A minibinder for an Actinomycetes DUF1918 domain-containing protein

Target sequence: MRRFVLERTVDHSGVSGTGTVVDGVEFSNGQVVMQWRGPYPSVVIWPDLDMAMTVHGHGDDTRVRWLDPK

Starting design: GRLLIEVELRVTRGDVVLQHEIFVLDSPDEFKAKMDELIRATNNPTFKDGLKAFASLASDIVDHGLANVRMQTVWTDEDGVTYRITFSPTRVN

Backbone model:
């Protein structure tokens, strides 16, 4: 499994903020768990990272930063 | 296929269940309408703000027509009341 964060330069929702907005883990089968930071933390289970980034990618405004090597 | 959205709201203080509701919604529009209804129904600002944060994030998911995603938001107010809301969209064919 590999840890990652999502980093965002623009707050598209008015709620998620900027900077590091998510702590995430990708499991060996490709499943992803994301925990949104902030006072109302949400945990989201995604089938894979590509699906999560389809929703949250916003082009170049949100980036995945891996904390663990492949 | 179409999107069927299950939402569970559970409000507790310690072991005491103060509110427990399960909604099954047939579209993104029905989901958004239900969230607006819940937000309007409470005068508690922490409950309201948490519902808004949940609804904002979940609306992005339902607007993409996605299934096989599960989401939970949990928060606690200053009086020790815990709010849990879960979101489970599925595709029905």
């Amino acid at each position: 499994m590999r840890r990652f964060v999502l980093e965002r330069t623009v707050d598209h929702s008015g709620v998620s903020g900027t900077g590091t907005v998510v702590d995430g883990v990708e499991f060996s089968n490709g499943q992803v768990v994301m925990q949104w930071r902030g006072p109302y933390p949400s945990v989201v289970i995604w089938p894979d990272l590509d699906m999560a980034m389809t929703v949250h990618g916003h082009g170049d405004d949100t980036r995945v930063r891996w904390l663990d090597p492949k | 296929g179409r999107l069927l959205i299950e939402v569970e709201l559970r409000v507790t203080r310690g072991d005491v269940v103060l509110q427990h509701e399960i909604f099954v919604l047939d579209s993104p529009d029905e989901f958004k309408a239900k969230m607006d209804e819940l937000i309007r129904a409470t005068n508690n600002p922490t409950f309201k703000d948490g519902l808004k944060a949940f609804a904002s994030l979940a609306s992005d998911i339902v607007d993409h027509g996605l299934a096989n995603v599960r989401m939970q938001t949990v928060w606690t107010d200053e009086d020790g009341v815990t709010y849990r809301i879960t979101f489970s969209p599925t595709r029905v064919n």

The starting design, a 93-residue minibinder, met the target with its second helix, the following loop and its third strand. Backbone hydrogen bonds joined binder R70, Q72 and V74 to target I45, V43 and P41. Binder D49, A53, T73 and W75 gathered around target Y40, while L57 lay against target W36 and I61, L66 and V69 against target W46. All structures and outcomes here are computed predictions, not measurements. Every substitution was made in the binder.

Trial 1. With Q72L and W75I, predicted binding was weaker than for the starting design. L72 kept the backbone bond to target V43, but I75 only grazed target Y40, and binder T73 lost its packing against Y40 and S42. Isoleucine may have been too small to replace the broad tryptophan ring.

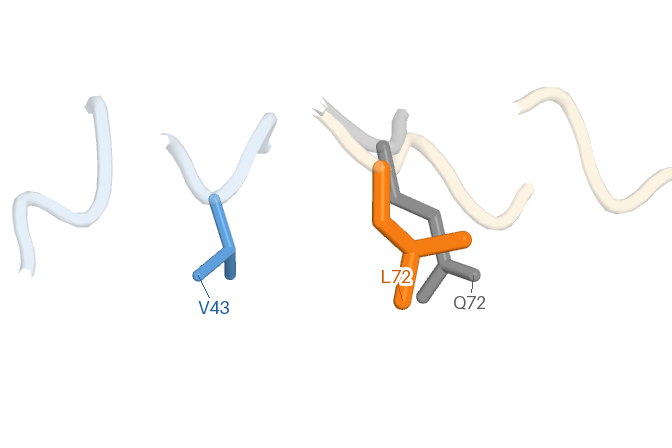
Q72L beside target V43, with the old side chain in gray, the new one in orange and target residues in blue. The close-ups each come from a single predicted structure, whose polar contacts are dashed; the discussion ignores those that don't recur across predictions.

Trial 2. A53V, F54H and S56A raised computed binding and were carried forward. V53 kept target Y40 and added V15, which binder A56 and L57 now touched too. Position 54 made no steady contact before or after. The gain plausibly came from enclosing this target loop valine in nonpolar side chains.

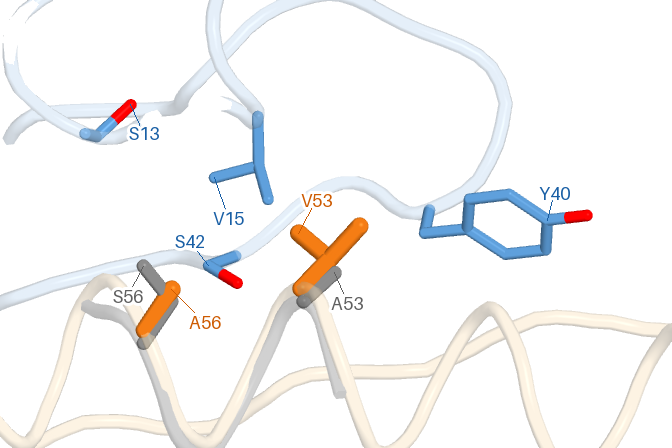
A53V and S56A with target S13, V15, Y40 and S42.

Trial 3. G50I, N68D and V69I were strongly disfavored by the calculation. I50 pressed against target Y40, I69 added target M51 to its W46 contact, and position 68 stayed peripheral. However, binder W75 lost Y40 and V74 lost its backbone bond to target P41, suggesting that the added bulk displaced the strand.

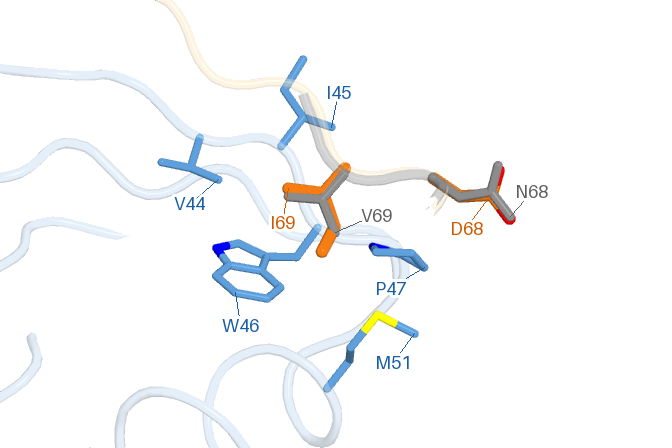
V69I and N68D with target V44, I45, W46, P47 and M51.

Trial 4. Computed binding fell sharply with V69F, Q72M and W75D. F69 still met target W46, but M72 traded the backbone bond to target V43 for contact with V44, and D75 left target Y40. Binder T73 also lost its hydrogen bond to target S42. New contacts from the helix apparently could not offset a loosened strand.

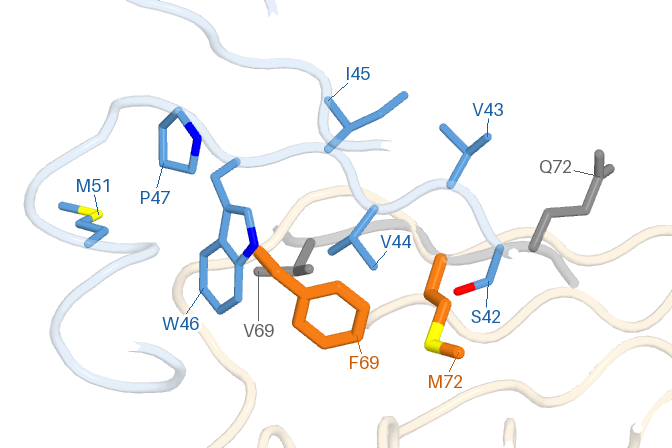
V69F and Q72M along target S42 to P47, with M51.

Trial 5. D60P and V74Q left predicted binding about the same and were not kept. Proline, like the aspartate before it, only brushed the target. Q74 preserved the bond to target P41, which uses the backbone and needs no particular side chain.

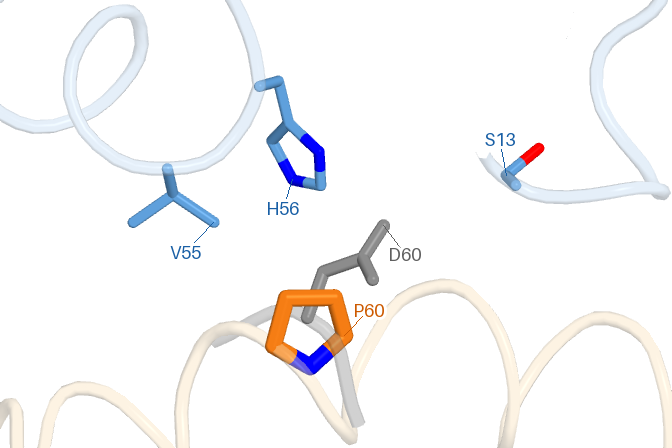
D60P near target S13, V55 and H56.

Trial 6. Predicted binding was stronger with T46D, L57F and D60E, and this became the best design so far. D46 hydrogen-bonded to target Y40, which threonine had hardly reached. F57 added target S13 and S16 to the leucine's V15 and W36. E60, one carbon longer than aspartate, formed hydrogen bonds with target H56 and H58. Any of the three could have contributed.

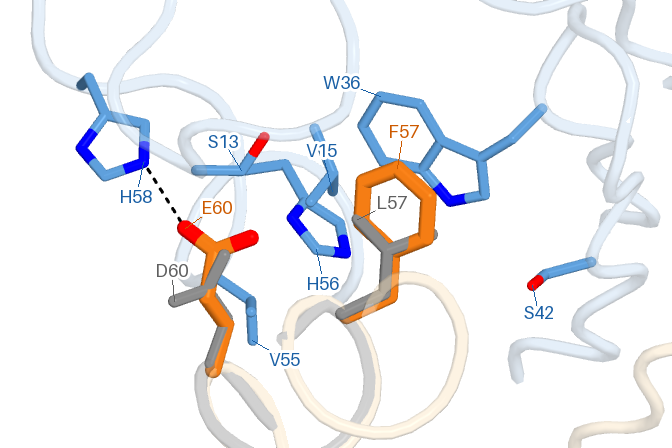
L57F and D60E with target S13, V15, W36, H56 and H58.

Trial 7. H54T and H64L made predicted binding much weaker. Binder position 54 lost only a glancing contact with target S42, and L64 touched target V55 as the histidine had. Elsewhere, binder E60 lost its bond to target H58 and D46 its packing against target Y40, so the helix may have shifted.

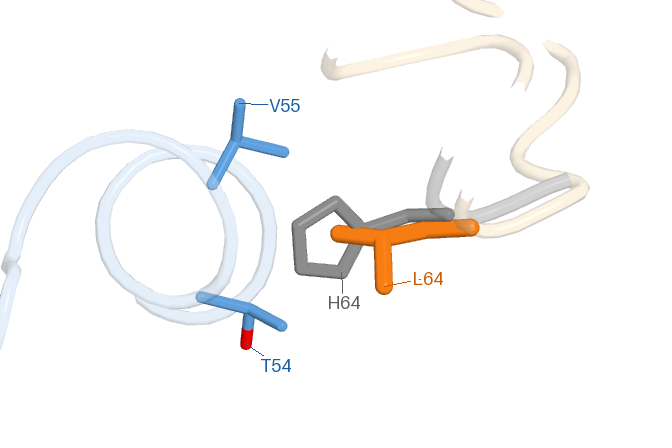
H64L beside target T54 and V55.

Trial 8. The calculation heavily disfavored G50I, T73E and V74Y. I50 again lay against target Y40, while binder V53 and the new E73 lost that ring. E73 still bonded to target S42, but Y74 gave up the backbone bond to target P41. Crowding around Y40 was a possible cause.

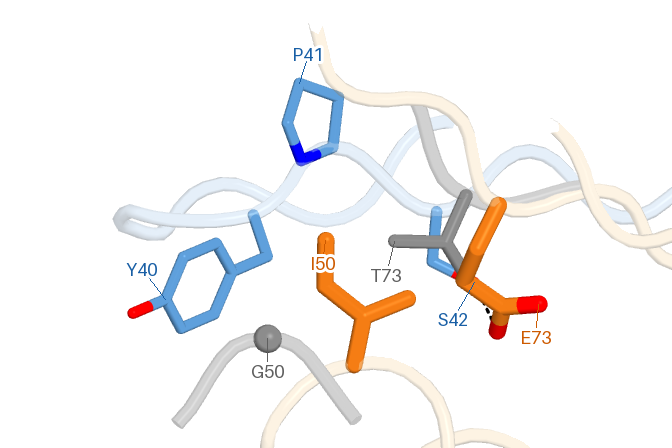
T73E and G50I with target Y40, P41 and S42.

Trial 9. With G50S and E60S, computed binding went far down. S60 was too short to keep the bonds to target H56 and H58. Even a serine at position 50 met target Y40 while binder V53 lost it, hinting that glycine left room the tyrosine needed.

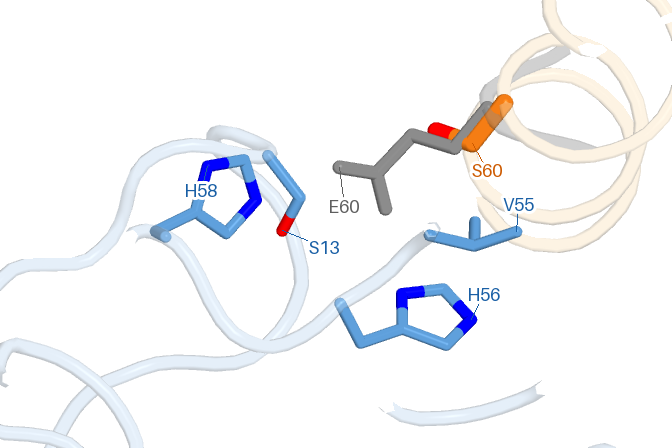
E60S with target S13, V55, H56 and H58.

Trial 10. D46N and V53L lowered computed binding. L53 touched target V15 and Y40 just as valine had, whereas N46 lost the hydrogen bond to Y40 and most of its contact there. A carboxylate may be a better partner than an amide for that tyrosine, although the leucine could also have mattered.

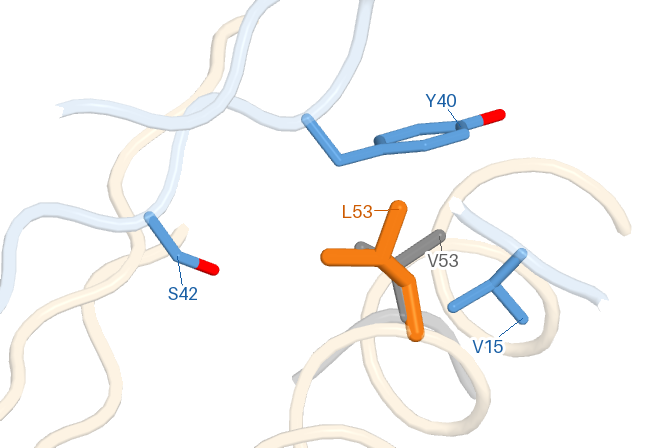
V53L with target V15, Y40 and S42.

Trial 11. Predicted binding weakened with D49N, F57L and Q72R. N49 stayed against target Y40, and R72 kept the backbone bond to target V43. L57 held target V15 and W36 but no longer reached S13 or S16. These modest differences did not show which substitution was responsible.

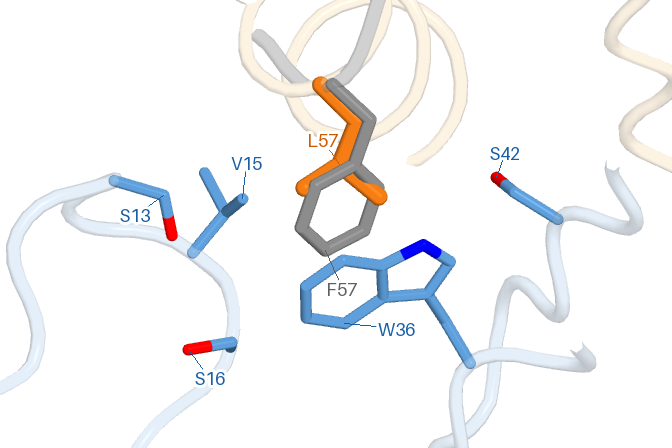
F57L with target S13, V15, S16, W36 and S42.

Trial 12. D49E, F57K and E60P were disfavored by the calculation. E49 remained on target Y40. K57 kept target W36 and bonded to S13, but lost V15 and brought a positive charge close to target R8, probably causing repulsion. P60 could not supply the glutamate's bonds to target H56 and H58.

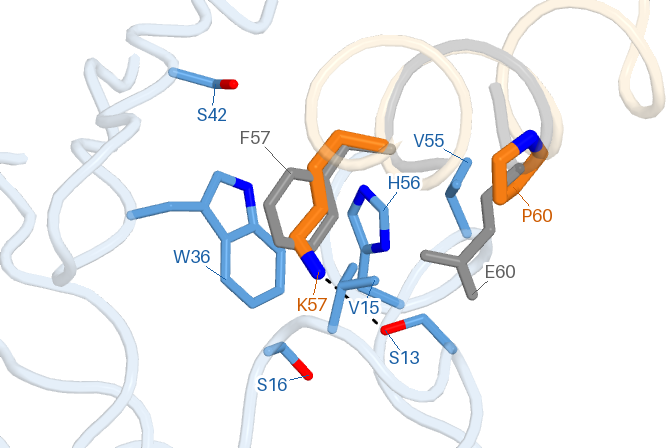
F57K and E60P with target S13, V15, W36, V55 and H56.

Trial 13. F57I, E60R and R70N left computed binding essentially unchanged and were not adopted. I57 retained only target W36, and binder V53 and A56 lost target V15. N70 kept the backbone bond to target I45. R60 exchanged the histidine bonds for one to the backbone of target V55, which may have compensated, though the contacts did not fully explain the tie.

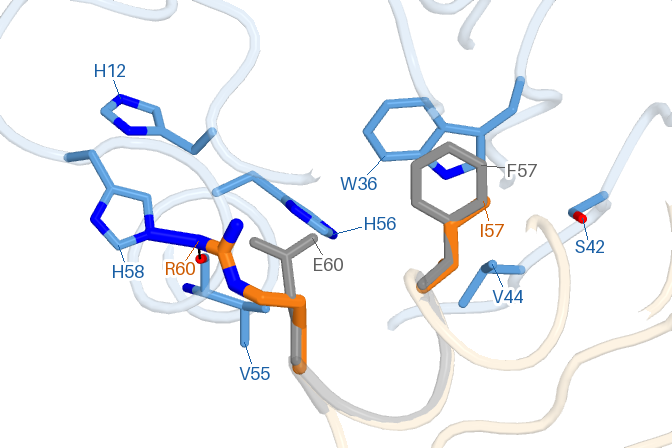
F57I and E60R with target W36, V55, H56 and H58.

Trial 14. V53L, A56K and F57A gave far weaker predicted binding. L53 kept target Y40 but lost V15, neither K56 nor A57 held a steady contact, and binder E60 came away from target H56 and H58. Giving up both V15 and W36 probably removed much of the helix's nonpolar support.

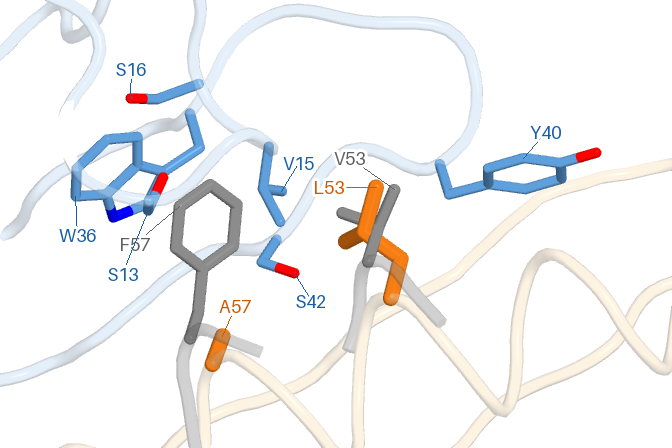
F57A and V53L with target S13, V15, S16, W36 and Y40.

Trial 15. F57L and M71Q were favored by the calculation and gave a new best design so far. L57 again held target V15 and W36, while Q71 added target S42 to the methionine's V44 contact. Binder H64 gained a hydrogen bond to the backbone of target T54, although R70 lost its bond to target I45. Since F57L had also appeared in the weaker trial 11, the polar glutamine was the likelier contributor, but it was never tested alone.

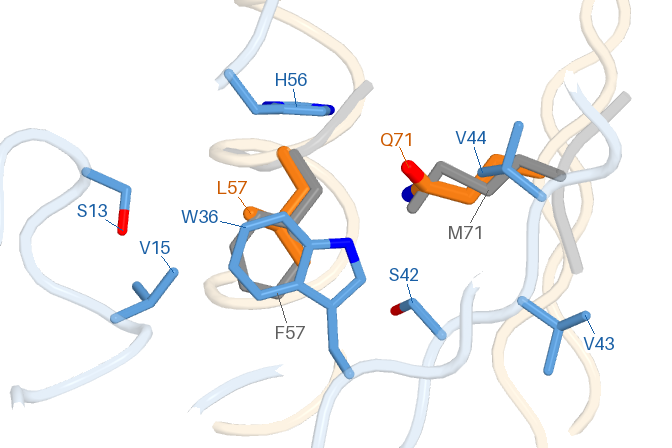
F57L and M71Q with target V15, W36, S42 and V44.

Trial 16. Computed binding went down with E60N and Q72M. M72 kept the backbone bond to target V43, but the shorter, neutral N60 lost the bonds to target H56 and H58. Binder H64 let go of target T54 while R70 regained target I45. The missing histidine bonds offered the simplest explanation.

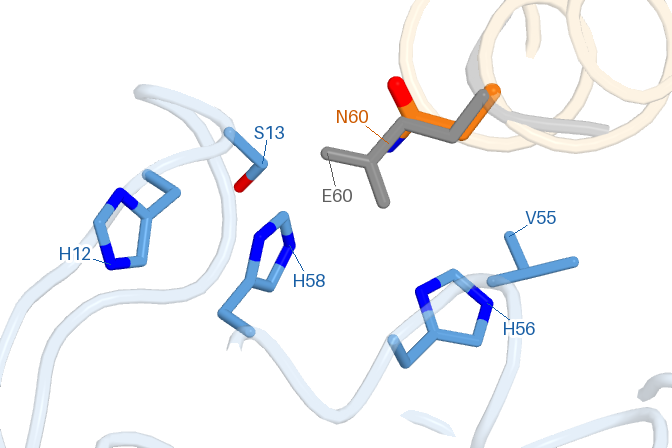
E60N with target H12, S13, V55, H56 and H58.

The best design overall came from trial 15 and carried T46D, A53V, F54H, S56A, D60E and M71Q, with position 57 back at leucine. Its predicted binding was far stronger than the starting design's, and its interface was modelled with confidence.

Final design: GRLLIEVELRVTRGDVVLQHEIFVLDSPDEFKAKMDELIRATNNPDFKDGLKVHAALASEIVDHGLANVRQQTVWTDEDGVTYRITFSPTRVN

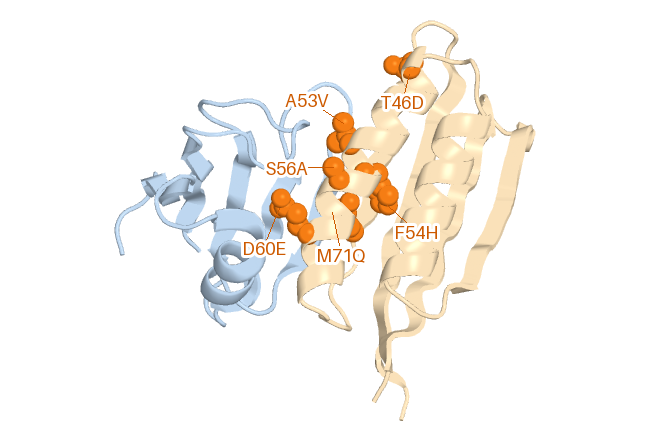
The final complex, with the target in pale blue, the binder in pale orange and side chains that differ from the start as orange spheres.

For this target, the predictions favor a binder strand bonded through its backbone to target P41 and V43, with binder Q71 and T73 beside target S42. They favor surrounding target Y40 with a hydrogen-bonding aspartate at binder position 46, along with D49, V53 and the large ring of W75. Target V15 and W36 suit compact nonpolar residues at 53 and 56 and leucine or phenylalanine at 57. Glutamate at 60 reaches target H56 and H58, although arginine was tolerated in one combination. Binder I61, L66 and V69 supply nonpolar cover for target W46 and M51, and H64 lies against target V55 while bonding to T54.

The predictions argue against replacing binder G50, shrinking W75, putting alanine or lysine at 57, shortening E60, or disturbing the strand's pairing with target P41 and V43. Because substitutions always came in groups, these preferences are inferences from recurring patterns.